# Side-chain replacements in a minibinder against an IS110-like transposase

The starting design was a 68-residue, three-helix minibinder set against a mostly helical surface of a bacterial protein, the transposase IS110-like N-terminal domain-containing protein.

Target sequence: MDVTYVGLNLTSQLIEVAVRPTGERWKTDFADENISAMATKLKDIQPELVVMEANGTFELSVAGILATQGLRFALVNPRNIREFARAIGRMSRADYGQAGLLAYFAEIVHPEARSLPEDLVQKLRELRARREEITDILQVERNRLENAAATVQKGVQNHIFFLERSITALDEEFNRAVRASAAWR

Starting design: MTLEEMKKELREQYERVRANPEEVTEEELKEASELLKKLWKYDEVTSDDADVMVALQLLLHAIRKARA

The predicted pose of the binder on its target:
């Protein structure tokens, strides 16, 4: 049975996903529920390696989420991906697309997976677990607001605002924690 | 091993594998794969080096697939 490899192409608006050798492809945006769904789907696929370009932008946050799911990933130099693409283009007429090219690079080159410290991974998991709890509370309050008596509507709205800011703060802490460890670069 | 030594070894391994793919041992496959992993970590790889690296990668991939 062939081992699978995944390429993630992160643009400013979307994550493009390609799986090799199966050929499965899809896209997702950066909404948290959609990134979480992507990570769950990737966990079900059980790829040998997930490859992303090291751009110093969105990839660290995505890498952190992959790490919380136990997924192996590599961050690769965009210059080397560009040279790989050029060389492949001279030898093949196939149109891999950028995510497909990254998956092919994973499949052929087997770049080394990046290791995050276990205490960082545990902290990231704790932040994500708390985020999920707050999201559940927020949904309950939003449902409650639909039928809230006028007398209490402002109080419910203020609580919703607080919960939304709490989620933002958790996401900011997650990103800070990942970026602080990325100083190993 | 220096980068220049690795580039020379790359070309030597490519020629050996290209010439007799059926004769390539599992140890030679492993050596070539490890060399290529090291080379892909460098920012100084030229387009000529990348051409040989990819050509060798595809040869190794085809050999492993044929033996699977």
């Amino acid at each position: 049975m062939d081992v699978t490899y995944v390429g993630l192409n992160l643009t400013s608006q979307l994550i493009e996903v390609a799986v090799r050798p199966t050929g499965e492809r899809w896209k997702t945006d950066f909404a948290d529920e959609n990134i979480s769904a992507m990570a769950t789907k990737l966990k079900d696929i059980q790829p040998e390696l997930v490859v992303m370009e090291a751009n110093g932008t969105f990839e660290l946050s995505v890498a952190g989420i992959l790490a919380t799911q136990g997924l192996r990933f590599a961050l690769v130099n965009p210059r080397n991906i560009r040279e790989f693409a050029r060389a492949i283009g001279r030898m093949s007429r196939a149109d891999y697309g950028q995510a497909g090219l990254l998956a092919y690079f994973a499949e052929i080159v087997h770049p080394e997976a990046r290791s995050l410290p276990e205490d960082l991974v545990q902290k990231l998991r704790e932040l994500r677990a708390r985020r999920e709890e707050i999201t559940d509370i927020l949904q309950v309050e939003r449902n409650r607001l639909e039928n809230a008596a006028a007398t209490v509507q402002k109080g419910v709205q203020n609580h919703i605002f607080f919960l939304e800011r709490s989620i933002t703060a958790l996401d900011e802490e997650f990103n800070r924690a990942v970026r602080a460890s990325a100083a190993w670069r | 091993m220096t980068l220049e030594e690795m580039k020379k070894e790359l070309r030597e391994q490519y020629e050996r594998v290209r010439a007799n793919p059926e004769e390539v041992t599992e140890e030679e496959l492993k050596e070539a794969s490890e060399l290529l992993k090291k080379l892909w970590k460098y920012d100084e790889v030229t387009s000529d080096d990348a051409d040989v690296m990819v050509a060798l990668q595809l040869l190794l991939h085809a050999i492993r697939k044929a033996r699977a």

All structures and binding outcomes described here were computed, and none was measured experimentally.

On the binder's second helix, Trp40 lay against target Asn80, Phe84, Phe105 and Val109, while Lys37 and Lys41 reached target His110 and Glu112. The following loop hydrogen-bonded to target Asn77, Arg79 and Asn80. The third helix began beside the target's charged Glu83 and Arg86, then crossed a hydrophobic patch that included Ala87, Ile88 and Ile108. Each new design was compared with the best so far, called the working design.

## V54F

Binder Val54, nestled among target Phe84, Ala87, Ile88 and Met91, was replaced by phenylalanine. The change was predicted to be strongly deleterious. No reliable binding arrangement emerged, possibly because the ring was too large for the space valine filled.

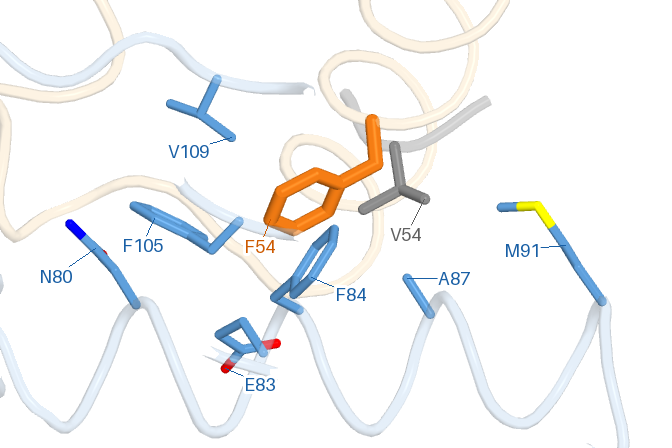
V54F near target Phe84, Ala87 and Met91, with the old side chain gray, the new one orange and target residues blue. Each close-up shows one of several predicted models, with close polar atoms joined by dashes; the text counts only contacts that most of the models share.

## V54Y

Tyrosine was next substituted for the same valine in that hydrophobic patch. This too was predicted to be strongly deleterious, and the binder could not be placed with confidence. Both aromatic results suggest limited room at this position.

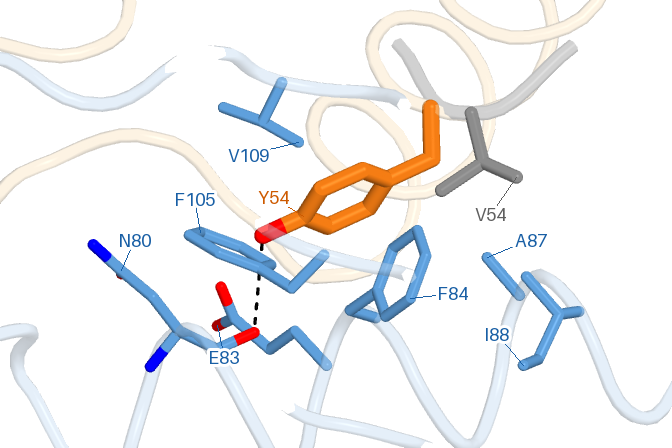
V54Y among target Phe84, Ala87 and Ile88.

## S47H

Binder Ser47, which made a hydrogen bond to target Glu83 and a backbone hydrogen bond with Arg86, became histidine. The replacement was predicted to be beneficial and entered the working design. His47 kept both bonds and also rested against Arg86, so its ring probably added contact surface without needing a positive charge.

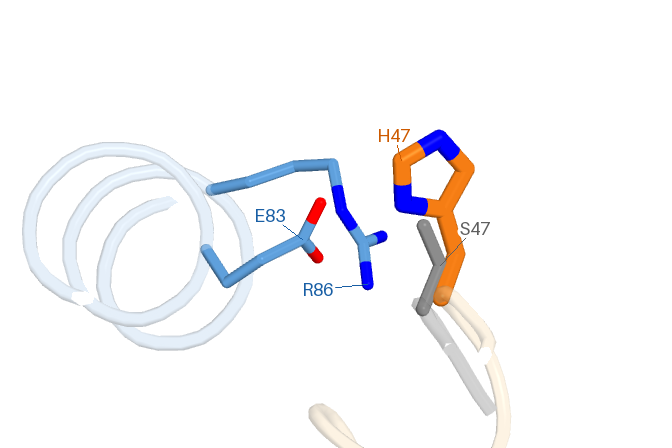
S47H beside target Glu83 and Arg86.

## D51N/L58I

In the working design, binder Asp51 formed salt bridges with target Arg86 and Arg90, and Leu58 touched target Ile108. Replacing them with asparagine and isoleucine was predicted to be deleterious. Both new residues merely grazed the target, and His47 lost its backbone bond with Arg86. Lost charge pairing, looser packing or both could account for this.

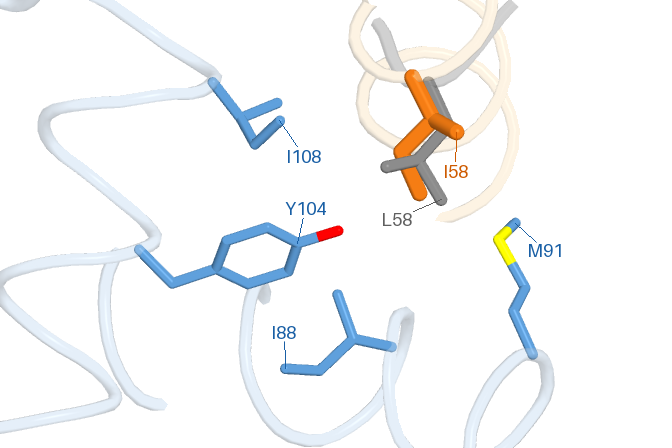
L58I near target Ile88, Met91, Tyr104 and Ile108.

## D43Y/Q57F

Tyrosine replaced the binder's loop residue Asp43, which had a backbone hydrogen bond with target Arg79, and phenylalanine replaced Gln57, which lay against target Ile108 and Val109. The predicted effect was strongly deleterious. Tyr43 lost the bond and only brushed Asn80, while Phe57 retained Ile108 alone. Either ring may have fitted poorly, and a salt bridge gained between binder Lys41 and target Glu112 did not compensate.

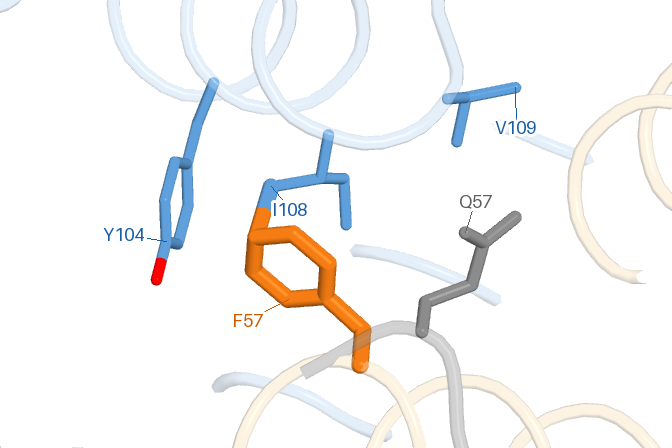
Q57F near target Tyr104, Ile108 and Val109.

## A50P

Binder Ala50, in contact with target Glu83, was changed to proline. This was predicted to be strongly deleterious, leaving no dependable model of the complex. Proline lacks the amide hydrogen used in helical bonding and may have distorted the third helix.

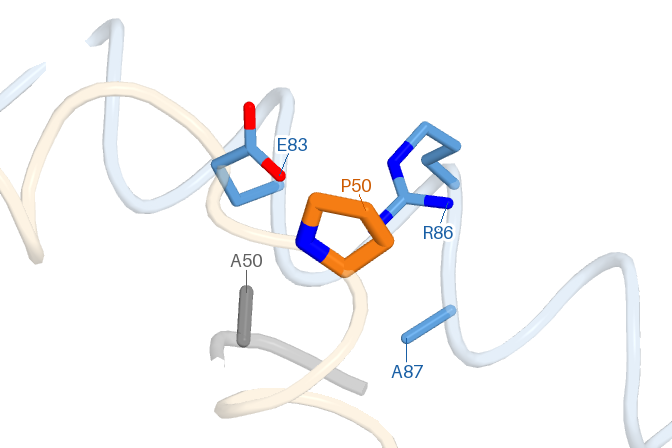
A50P laid onto the earlier design's pose, near target Glu83, Arg86 and Ala87.

## D48E/D51P

Binder Asp48, at the fringe of target Arg86, became glutamate, while Asp51, the partner of target Arg86 and Arg90, became proline. Together they were predicted to be deleterious. Glu48 found no lasting contact and Pro51 lost the salt bridges, although binder Lys41 paired with target Glu112. The result again suggested a role for the acid at position 51, but helix distortion or Glu48 could also have contributed.

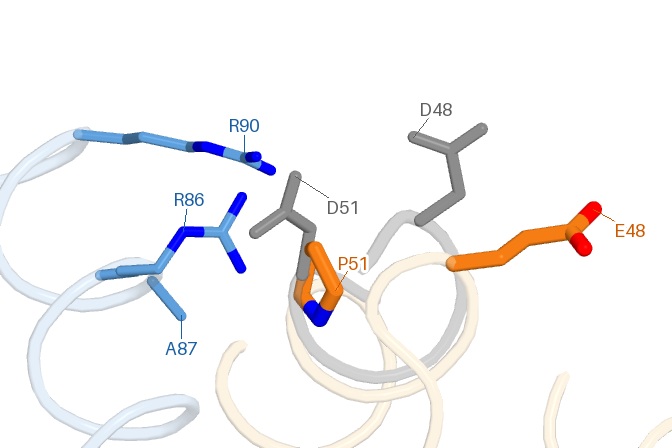
D48E/D51P beside target Arg86, Ala87 and Arg90.

## L29F/H47R

Phenylalanine replaced binder Leu29, which had no regular target contact, and arginine replaced His47, which engaged target Glu83 and Arg86. The pair was predicted to be deleterious. Arg47 formed a salt bridge with Glu83, and binder Lys41 and Arg64 gained contacts with target Glu112 and His110. However, Arg47 also brought positive charge close to Arg86. Repulsion may have outweighed the gains, though an effect of Phe29 could not be excluded.

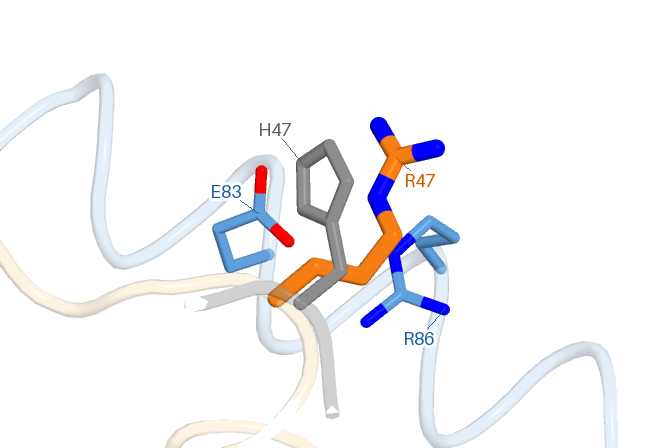
H47R beside target Glu83 and Arg86.

## H47W/Q57P

This design put tryptophan in place of binder His47, beside target Glu83 and Arg86, and proline in place of Gln57, against target Ile108 and Val109. The combination was predicted to be strongly deleterious. Trp47 scarcely reached Glu83, Pro57 kept only Ile108, and binder Asp51 lost its bridge to Arg86. An oversized ring and a disrupted helix were both plausible causes.

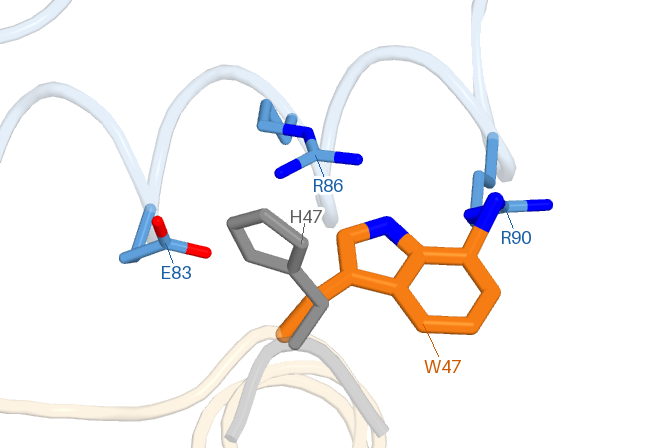
H47W near target Glu83, Arg86 and Arg90.

## H47K

Binder His47, with its bonds to target Glu83 and Arg86, was changed to lysine. The replacement was predicted to be deleterious, despite contacts gained by binder Lys37, Lys41 and Tyr42. Lys47 still lay against Arg86 but lost the Glu83 bond. Like the arginine result, this suggested that positive charge was unwelcome beside Arg86.

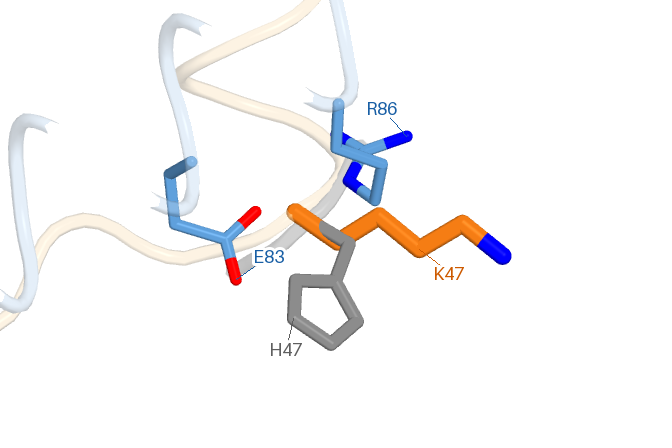
H47K beside target Glu83 and Arg86.

## Q57N

Binder Gln57, resting on target Ile108 and Val109, was shortened to asparagine. The predicted effect was neutral, and the working design kept glutamine. Asn57 preserved both contacts and added a hydrogen bond to the backbone of Ile108, so the shorter amide apparently fitted, though the extra bond brought no clear advantage.

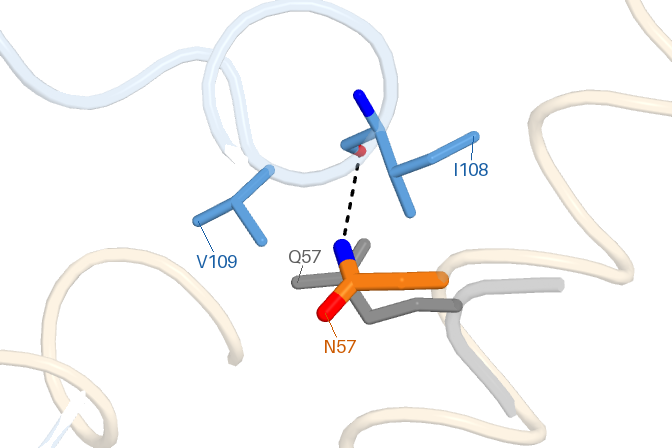
Q57N against target Ile108 and Val109.

## W40F/A50D

Binder Trp40, which touched target Asn80, Phe84, Phe105 and Val109, became phenylalanine, and Ala50, next to target Glu83, became aspartate. These replacements were predicted to be strongly deleterious, and the binder's placement became uncertain. The smaller ring may have covered the hydrophobic surface poorly, or Asp50 may have repelled Glu83.

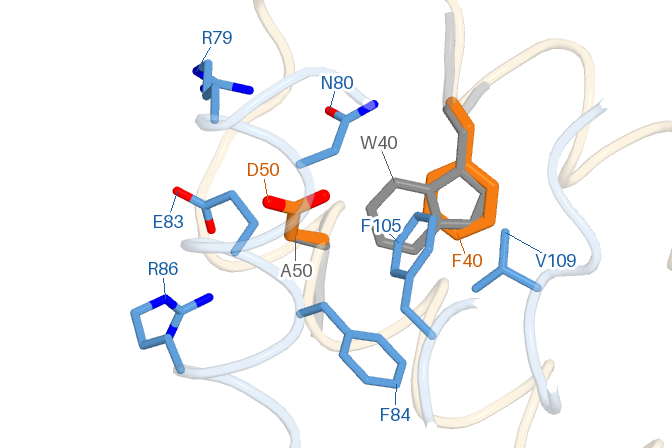
W40F/A50D laid onto the earlier design's pose, near target Asn80, Glu83, Phe84, Phe105 and Val109.

## K41P

Proline replaced binder Lys41, which had no persistent target contact in the working design. The change was predicted to be neutral and was not retained. Pro41 likewise made no lasting contact, and it was probably tolerated because it sat at the very end of the second helix.

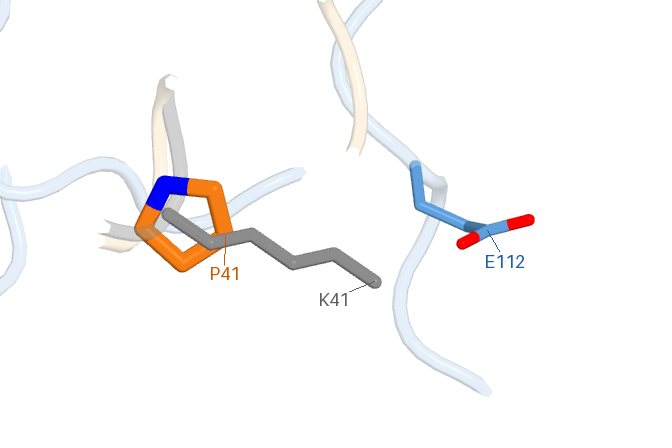
K41P near target Glu112.

## A50T/Q57N

Threonine replaced binder Ala50, against target Glu83, and asparagine replaced Gln57, against target Ile108 and Val109. The pair was predicted to be beneficial, and both joined His47 in the working design. Each new residue touched the same partners as before, so the contacts did not explain the gain. Because Q57N alone had been neutral, Thr50 was probably responsible, either by itself or in concert with Asn57.

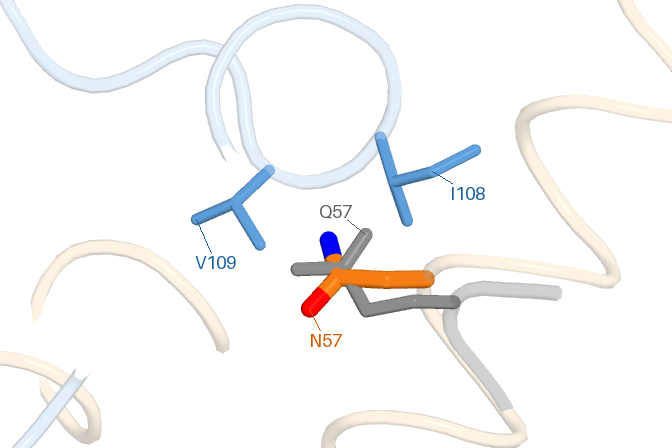
Q57N beside target Ile108 and Val109.

## D43Y/L58A

Binder Asp43, now packed against target Arg79 as well as bonded to it, became tyrosine, and Leu58, touching target Met91 and Ile108, became alanine. The prediction was strongly deleterious, with no trustworthy arrangement of the complex. Disturbance of the loop, loss of hydrophobic bulk or both may have been to blame.

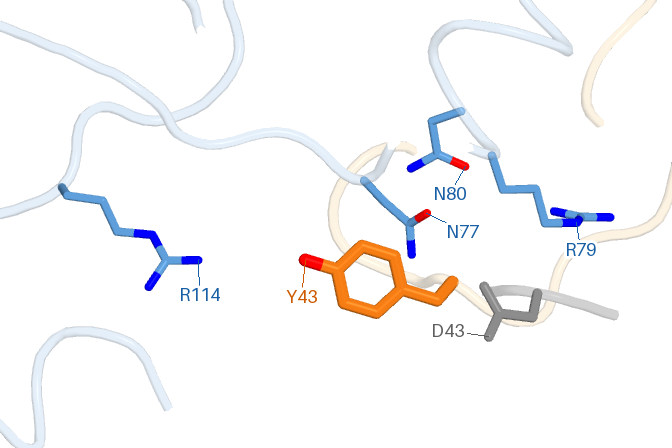
D43Y near target Asn77, Arg79, Asn80 and Arg114.

## D43T/A55Y

Threonine took the place of binder Asp43 at target Arg79, and tyrosine that of Ala55, which only skimmed target Met91. This pair was also predicted to be strongly deleterious, and no convincing bound position was found. Branched threonine may have altered the loop, or tyrosine may have crowded Met91.

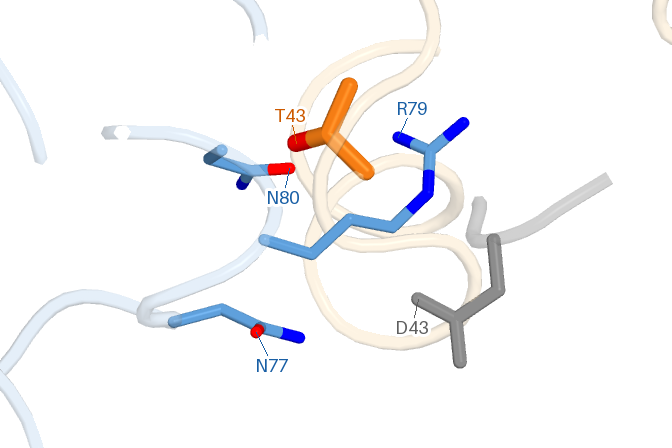
D43T laid onto the earlier design's pose, near target Asn77, Arg79 and Asn80.

## H47R/L58A

Binder His47, hydrogen-bonded to target Glu83 and Arg86, became arginine, while Leu58, against target Met91 and Ile108, became alanine. Their joint effect was predicted to be strongly deleterious. Arg47 again paired with Glu83 while approaching the like-charged Arg86, and Ala58 kept only a faint contact with Ile108. Repulsion and lost packing may both have contributed.

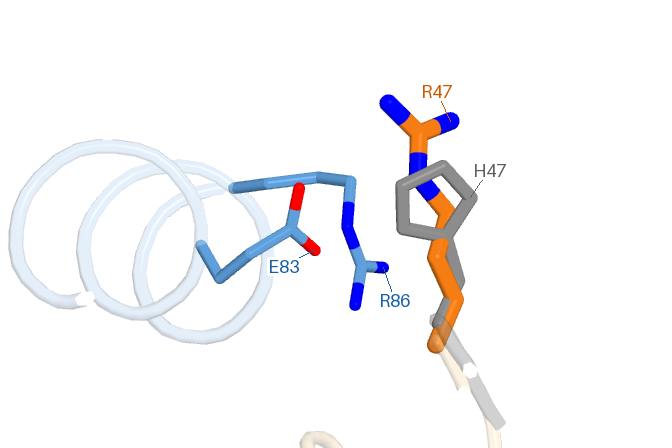
H47R next to target Glu83 and Arg86.

## V17F

Val17, on the binder's first helix and without a regular target partner, was replaced by phenylalanine. The replacement was predicted to be neutral and was not kept. Phe17 also stayed clear of the target, which probably explained the lack of effect.

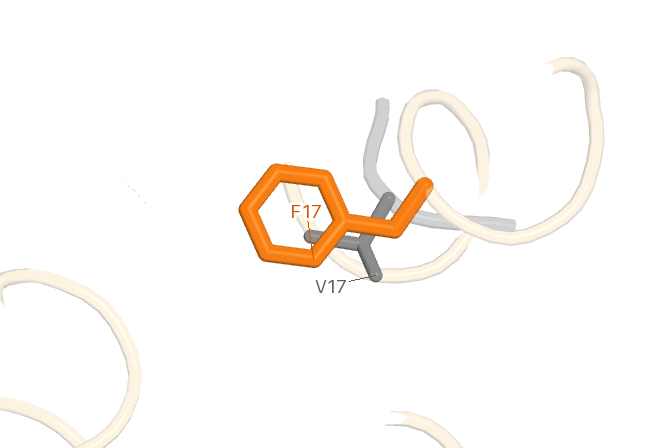
V17F, with no target residue close enough to be drawn.

## The final design: S47H/A50T/Q57N

The best design carried S47H/A50T/Q57N. It was predicted to be far better than the starting design, and its interface was modelled with confidence.

Final sequence: MTLEEMKKELREQYERVRANPEEVTEEELKEASELLKKLWKYDEVTHDDTDVMVALNLLLHAIRKARA

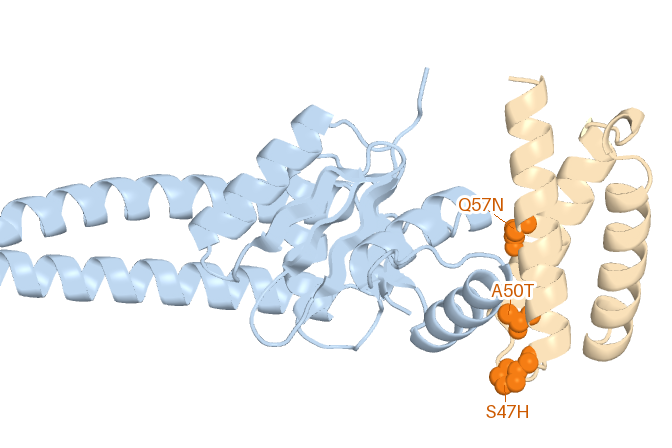
The final complex, with the target pale blue, the binder pale orange and the S47H/A50T/Q57N side chains as orange spheres.

## What this target wants from a binder

At the target's charged patch, the predictions favored histidine at binder position 47, bonding to Glu83 and Arg86, and aspartate at 51, pairing with Arg86 and Arg90. Threonine at 50, against target Glu83, was favored together with asparagine at 57, against target Ile108 and Val109.

On the hydrophobic surface, they favored a compact valine at binder position 54, against target Phe84, Ala87 and Ile88. The best design also kept the broad ring of Trp40 on target Phe105 and Val109, Leu58 on target Met91 and Ile108, and His61 on target Glu107 and Ile108. Its loop residues Asp43 and Val45 held target Arg79 through backbone hydrogen bonds. The case for binder positions 40, 43, 51 and 58 rested on paired replacements, and positions 45 and 61 were never varied.

The predictions argued most directly against aromatic bulk at binder position 54, a positively charged side chain at 47, and proline within the third helix. Added salt bridges at the edge of the site, such as the one to target Glu112, did not make up for disturbing the central contacts.